A methionine sits among the strands of our target, an ester cyclase from Thermomicrobia, in a hydrophobic patch bordered by charged side chains. A helical minibinder is modelled across this surface.

Target sequence: MSKGIPEVVSGLVDAWNAHDPDRVAEFHAPEYVGHDIVQVRPEIGPEGARRAFCRFLRAFPDLELIPDQLLTEGDHAALLWRIRGTHTGTLLRIPPSGRRLEFTGISMLEIRGDRVVRRFTLWDLAGVLRQIGLLPALPEE

Starting binder: PSPEEELEMIELNGALIKLAAENVEIYRKILHVFRALVAAEGDEEEQARISREAIEDAREAVRQ

The predicted pose of the binder on its target:
């Protein structure tokens, strides 16, 4: 019954693009731990994953996640992706700019069975800040 | 980390991501660093060593 890693990643991408936080959460194990470079506190479990996704969906209600390249090695994967969206909600502590943005990230995943158990994501916050014309002190989270 | 260090890391990450998008070997190395950090879980000194080396390698790659 286990899916291959590419199928799990594809399903997660589909859940993102369906704007479906419940489906996004379901791809994550109860023991899931997620890290983003700009956040001090890790995301825990399916509810942590749901909250992280909702932060992006709130900032970009029309978001589109484009999977550019997937690498797999053992039970690990790296996904290179782009997000396109219109910045109409708060992102971190940045008020909406109304601008159409596109930015790139890399998510490293550990997958067991058909669930993500660990994630570390790098994304181009500097590029986002430049696109909206803002040079603030780093946001606190 | 200081606010200046955090901003440098955000800039480095952005530059590194762009290089990885253009160079599969850089992209593969990022995955290998992640796997090494996971394998060294619980060994703070080894994780710190891995991280320092990875950051310095990233800085060098971005400069070129």

All structures and outcomes here are computed, so statements about binding describe the predicted interface, with no experiment behind them. Each step makes replacements in the running best. The binder has 64 residues, so higher numbers always belong to the target.

## Step 1: A21R and F34W

Binder Ala21 touches target Leu80, while Phe34 lies against His76, Met108, Leu109, Arg118 and Phe120. What happens when both grow?

The modelled interface improves, and both replacements are kept. Arg21 adds Thr104, while Trp34 retains the old ring's partners except Leu109. Binder Tyr27 loses a hydrogen bond to Leu79. Greater surface coverage may explain the gain, but neither replacement can claim it alone.

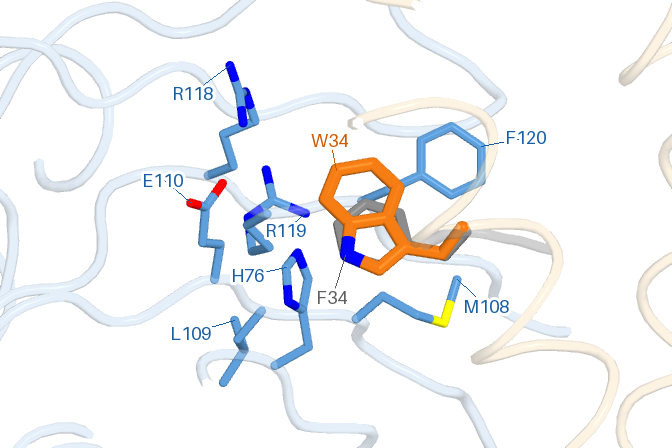
F34W, old side chain in gray and new in orange, with target residues including His76, Met108 and Phe120 in blue. These views use one predicted model apiece and draw its polar contacts as dashes; the discussion ignores those that don't recur across predictions.

## Step 2: A20E, Y27W and L31V

Binder Ala20 grazes Ile106, and Leu31 rests on Glu73, Ala77 and Ala78. Tyr27, nestled by Leu71 and Ile106, hydrogen-bonds to the backbone of Gln69, Ala78 and Leu80. How do a new charge, a wider ring and a shorter branch fare?

They are predicted to be severely damaging, leaving no reliable binding mode. Crowding at 20 or 27, or a gap at 31, could be responsible.

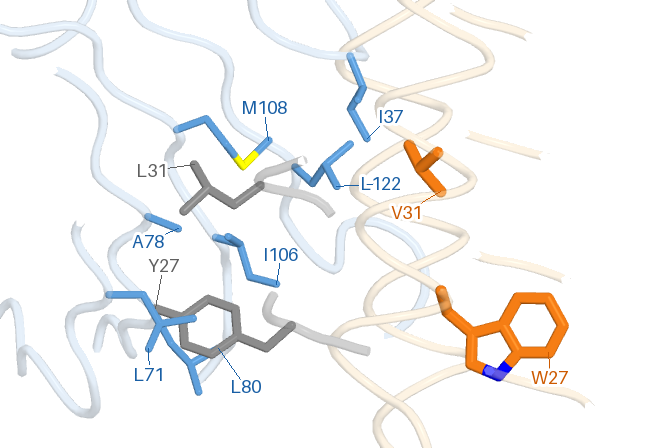
Y27W and L31V overlaid on the earlier pose, near target Leu71, Ala78 and Ile106.

## Step 3: E11G, H32N and E41S

Binder Glu11 and Glu41 form salt bridges with target Arg130 and Arg118 respectively, and His32 hydrogen-bonds to Glu73. What if all three become smaller, uncharged residues?

The design is far less likely to bind, by the model, which cannot place it with confidence. Losing two charge pairs is a plausible cause, and glycine may also loosen the first helix.

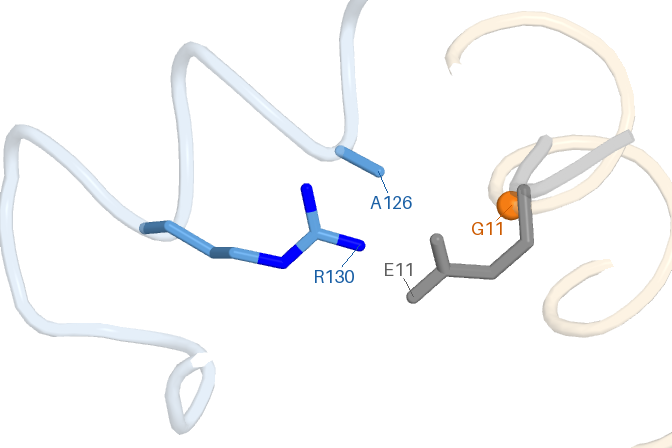
E11G beside target Ala126 and Arg130.

## Step 4: L31A

Binder Leu31 covers target Glu73, Ala77 and Ala78. What does trimming it to a methyl group do?

The modelled interface deteriorates sharply, and no dependable arrangement emerges. The target's alanines offer little bulk, so the binder probably has to supply the side chain that fills this space.

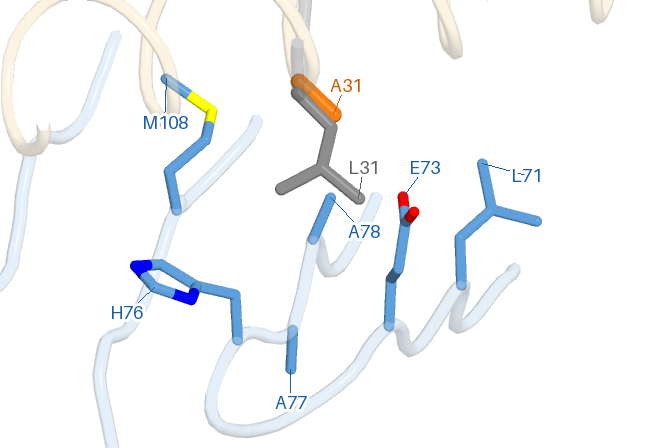
L31A facing target Glu73, Ala77 and Ala78.

## Step 5: G14K, I17N and Y27W

Binder Gly14 skims Asp124, Ile17 sits among Thr104, Ile106, Leu122 and Trp123, and Tyr27 bonds to the target backbone. How are lysine, asparagine and tryptophan received?

Together they are expected to reduce affinity greatly, and the binder's position becomes uncertain. Asparagine seems poorly suited to a largely hydrophobic patch. Trp27 has now appeared in two setbacks, though never alone.

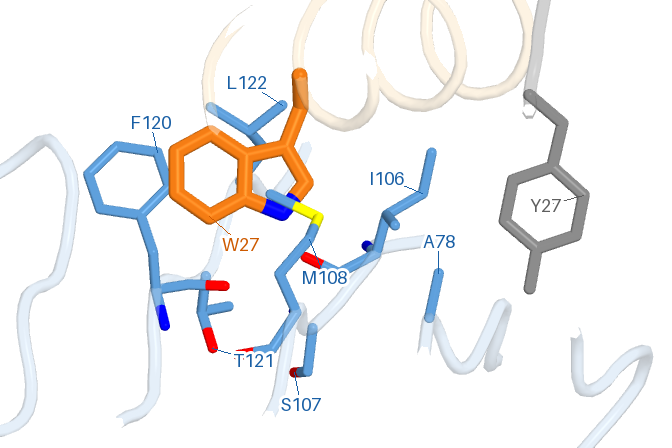
Y27W superimposed on the earlier pose, with target Ala78, Ile106 and Met108.

## Step 6: L31I

Return to binder Leu31, over Glu73, Ala77 and Ala78. Does it matter if the side chain keeps its size but branches closer to the backbone?

The replacement is predicted to be deleterious, though less so than alanine. Ile31 keeps Ala78 and gains Leu71 but leaves Glu73 and Ala77. Binder Arg28 loses its salt bridge to Glu73, while Trp34 picks up Leu109 and Glu110. Shape appears to matter here as well as hydrophobicity.

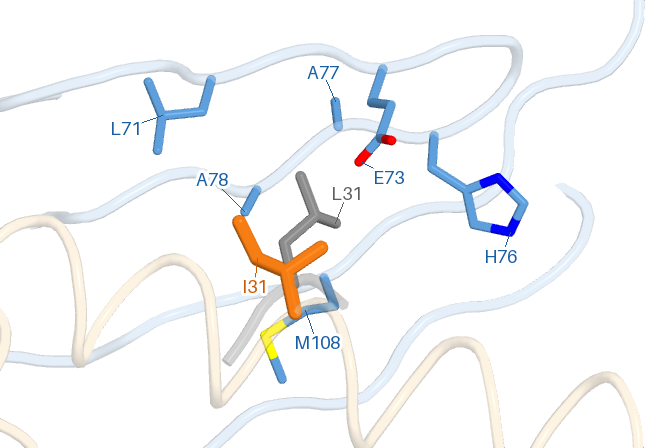
L31I among target Leu71, Glu73, Ala77 and Ala78.

## Step 7: N13H and H32R

Binder Asn13 touches the target's Ile37, and His32 hydrogen-bonds to Glu73. What follows from a ring at one site and a positive charge at the other?

The pair is predicted to be advantageous and joins the running best. His13 reaches Leu122 as well as target Ile37, and Arg32 forms a salt bridge with Glu73 as binder Arg28 gives up its own. The extra packing, the new charge pair or both may be at work.

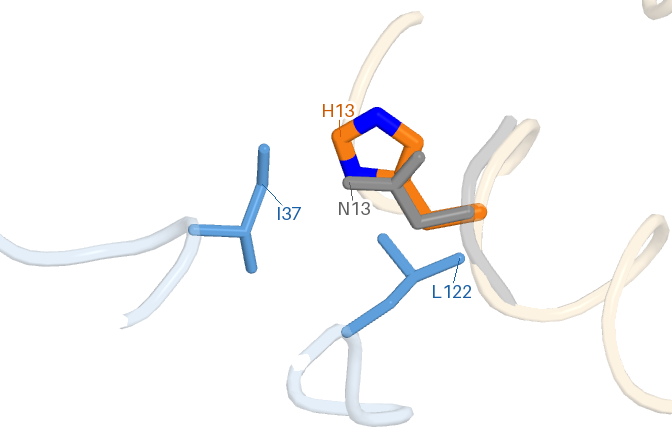
N13H next to target Ile37 and Leu122.

## Step 8: V24W and W34M

Binder Val24 only brushes Gln69 and Leu71, whereas Trp34 hydrogen-bonds to His76 and contacts Met108, Arg118 and Phe120. What if the tryptophan moves from 34 to 24?

By the model, binding becomes much less likely, with no trustworthy placement. Methionine may fail to replace the broad ring, or Trp24 may lack room.

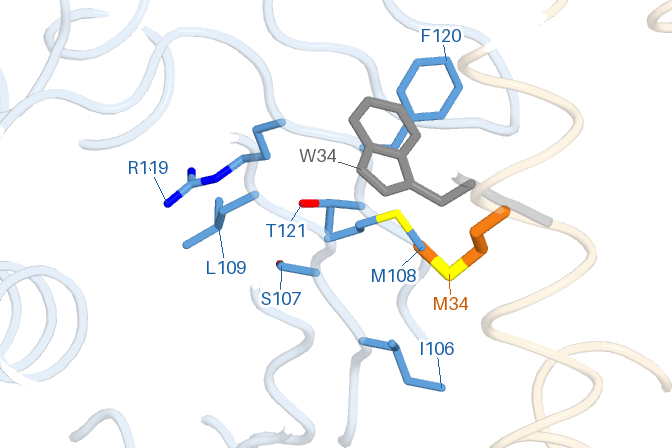
W34M with target Ile106, Met108 and Phe120.

## Step 9: R35M

Binder Arg35 lies against His76 and Glu73, forming a salt bridge with the latter. How does an uncharged chain of similar reach compare?

It is expected to enhance affinity, and Met35 is carried forward. It touches both partners without the bridge, while binder Leu31 loses contact with Glu73. With Arg32 already paired to that glutamate, a second positive charge a helical turn away may have been superfluous.

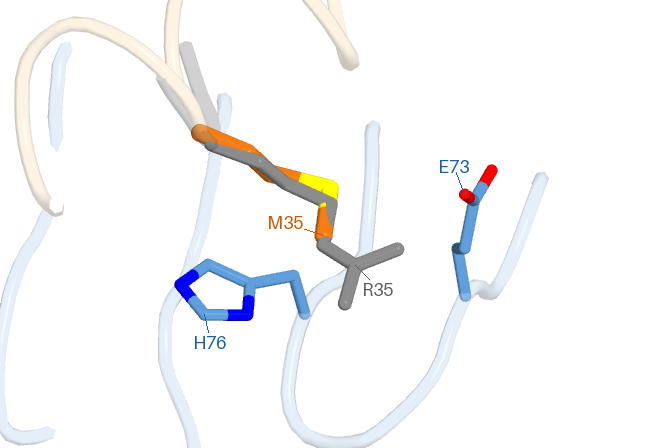
R35M against target Glu73 and His76.

## Step 10: I10K, W34I and M35L

Binder Ile10 meets Leu125 and Ala126, Trp34 spans the patch around Met108, and Met35 covers Glu73 and His76. What comes of a lysine and two branched side chains?

The combination is predicted to be strongly deleterious, and the new contacts cannot be read reliably. Losing the ring at 34 is again a suspect, but so is placing a charge against Leu125.

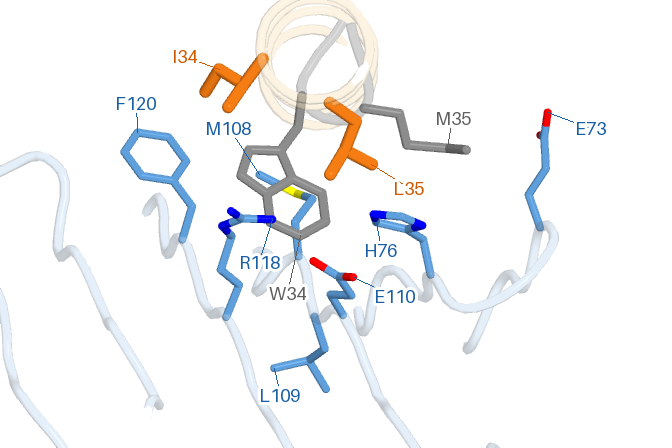
W34I and M35L laid onto the earlier pose, by target Glu73, His76 and Met108.

## Step 11: E11D, I17F and M35Q

Binder Glu11 touches Ala126 and pairs with Arg130, Ile17 fits beside Ile106 and Leu122, and Met35 meets Glu73 and His76. Where do a shorter acid, a ring and an amide lead?

The modelled interface deteriorates badly, leaving no convincing complex. Aspartate might fall short of Arg130, phenylalanine might overfill its site, or glutamine might pack less well.

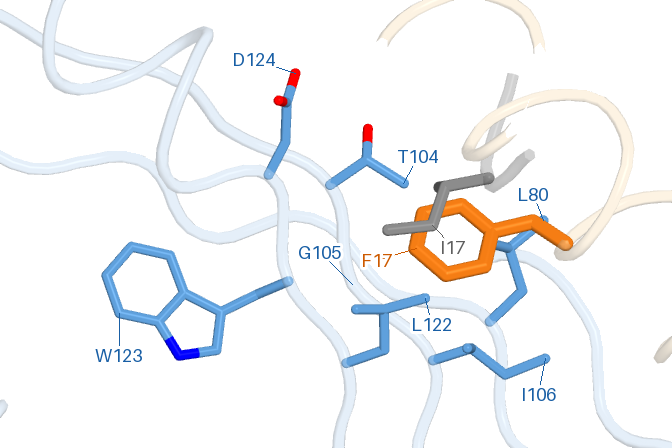
I17F amid target Thr104, Ile106, Leu122 and Trp123.

## Step 12: A20I

Binder Ala20 makes only glancing contact with target Ile106. What does a larger hydrophobic group do here?

This lone replacement is predicted to be highly damaging, and the model finds no assured fit. A bulky, branched side chain probably holds the helix off the sheet. Light contact need not mean spare room.

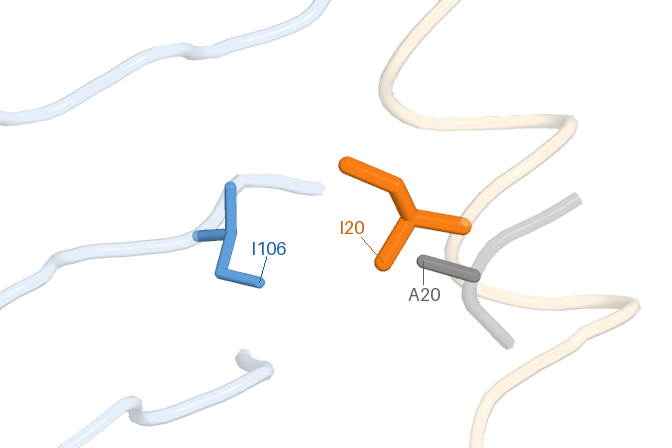
A20I opposite target Ile106.

## Step 13: L7M and I30M

Binder Leu7 has no consistent partner, and Ile30 touches Met108. Do two flexible methionines change anything?

They are predicted to be neutral, so the running best stands. Met7 reaches Leu135, Met30 adds Ile106, and target His76 gains a hydrogen bond from Trp34 and contact with binder Val38. The added contacts do not explain the unchanged result.

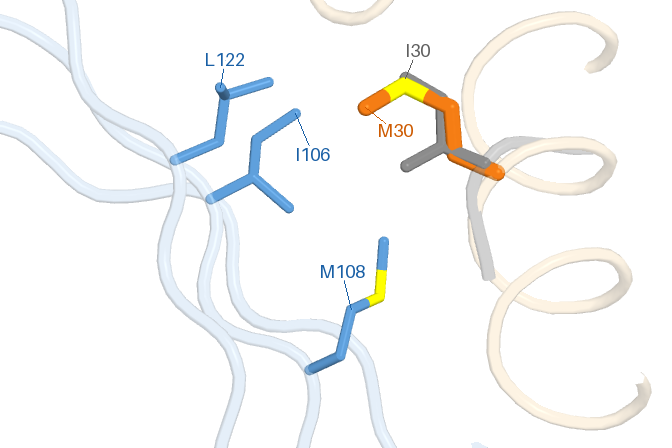
I30M near target Ile106, Met108 and Leu122.

## Step 14: E6K and E41V

Binder Glu6 makes no lasting contact, while Glu41, in a loop, pairs with Arg118. What if one charge is reversed and the other removed?

Affinity is expected to be greatly reduced, and the docking becomes unreliable. The lost bridge to Arg118 is the more direct explanation and echoes step 3, although neither step isolates it.

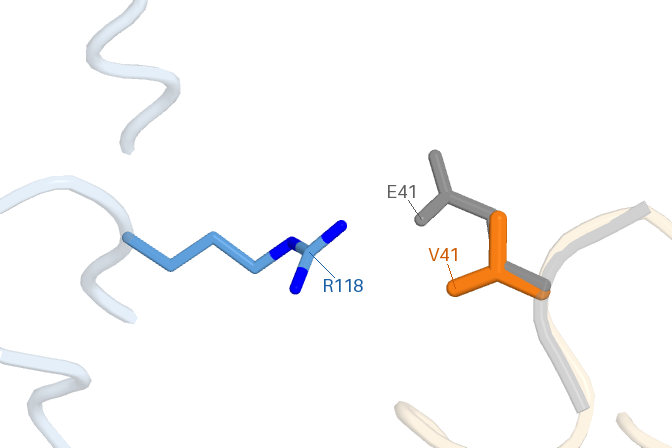
E41V placed on the earlier pose, beside target Arg118.

## Step 15: E11L and R28P

Binder Glu11 contacts Ala126 and bridges to Arg130, while Arg28 contacts Leu71 and once more bridges to Glu73. How do leucine and proline serve?

The design is far less likely to bind, by the model, and has no well-defined position. Neither newcomer can form a salt bridge, and proline may also distort the second helix.

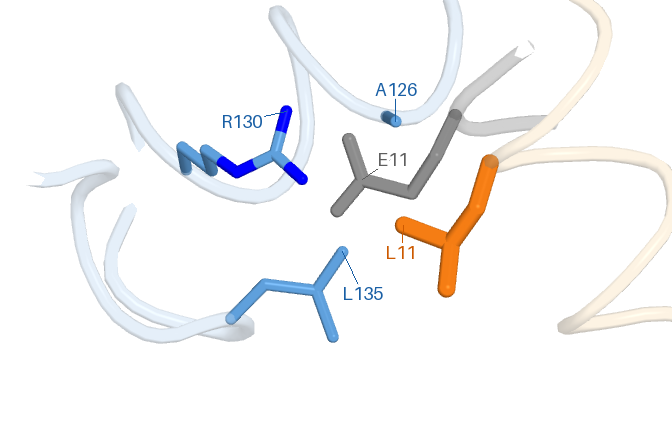
E11L with target Ala126, Arg130 and Leu135.

## Step 16: I10L, N23D and Y27F

Binder Ile10 touches Leu125 and Ala126, loop residue Asn23 has no regular partner, and Tyr27 hydrogen-bonds to the backbone of Gln69, Ala78 and Leu80. What results from shifting a branch, adding an acid and removing a hydroxyl?

The set is predicted to be beneficial and becomes the running best. Leu10 keeps only Leu125, and Asp23 still lacks a partner. Phe27 gives up the hydrogen bonds but lies against Gln69, Leu71, Ala78, Leu79, Leu80 and Ile106. Perhaps those bonds scarcely repaid the cost of burying a hydroxyl, though the other replacements may contribute.

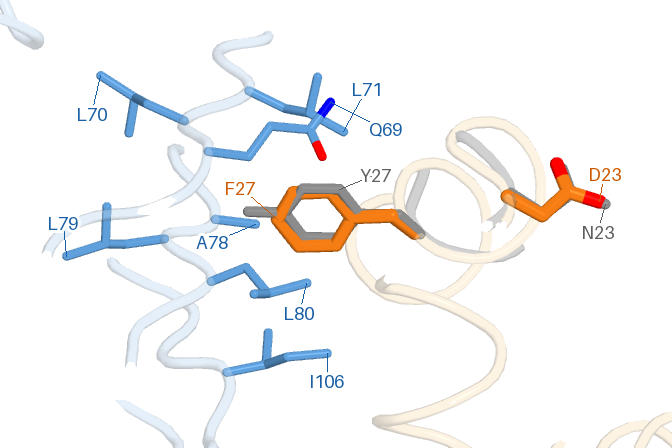
Y27F and N23D, with target Gln69, Leu71, Ala78 and Leu80.

## Step 17: F27Q

Binder Phe27 occupies that hollow around Leu71, Ala78 and Leu80. How does a polar amide compare with the ring?

It is predicted to be tolerated, with no clear gain, so Phe27 stays. Gln27 hydrogen-bonds to Gln69 and the Ala78 backbone while touching Leu71 and Leu80. Binder Ala20, Arg21 and Ile30 gain contact with Leu80, Asp68 and Ile106 respectively. Together these interactions may offset the missing ring.

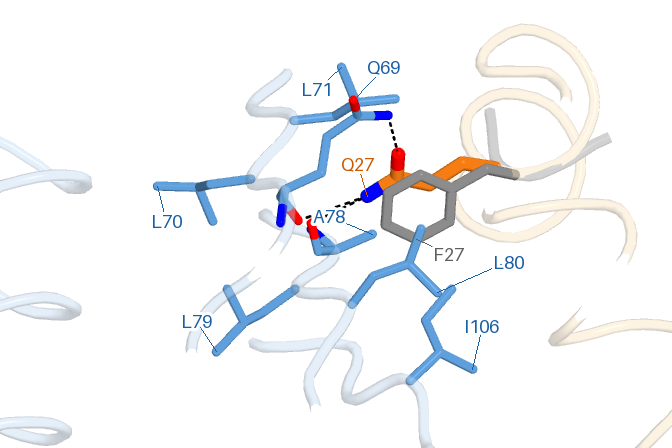
F27Q among target Gln69, Leu71, Ala78 and Leu80.

## What this target wants

The overall best comes from step 16 and is far more likely to bind than the start, by the model. It carries I10L, N13H, A21R, N23D, Y27F, H32R, F34W and R35M.

Final binder: PSPEEELEMLELHGALIKLAREDVEIFRKILRVWMALVAAEGDEEEQARISREAIEDAREAVRQ

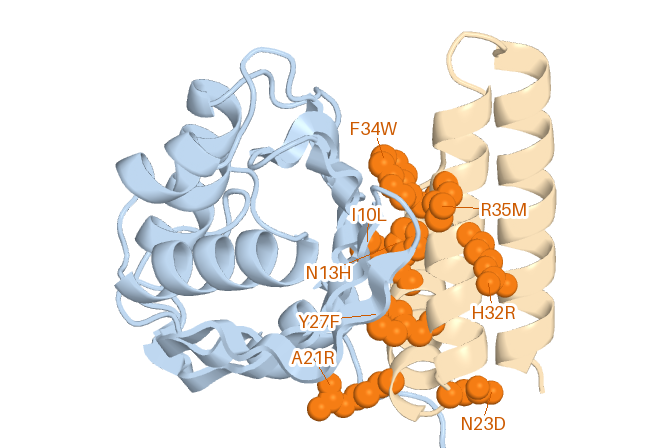
The final complex, with the target pale blue, the binder pale orange and side chains that differ from the start as orange spheres.

The predictions favor a closely fitted hydrophobic face: binder Ile17 by target Ile106 and Leu122, Phe27 by Leu71 and Leu80, Leu31 over Ala77 and Ala78, and Trp34 against His76, Met108 and Phe120. Single replacements give the clearest guidance, favoring leucine at 31, a small residue at 20 and methionine over arginine at 35, while glutamine can stand in at 27.

Around that face, the favored design pairs binder Glu11 with Arg130, Glu41 with Arg118, Arg21 with Asp68, and Arg28 and Arg32 with Glu73, though none of these is tested alone. The predictions argue against isoleucine's bulk at 20 and against shortening or rebranching Leu31. More tentatively, they discourage tryptophan at 27, proline in the second helix, and giving up Ile17, the ring at 34 or either bridging glutamate.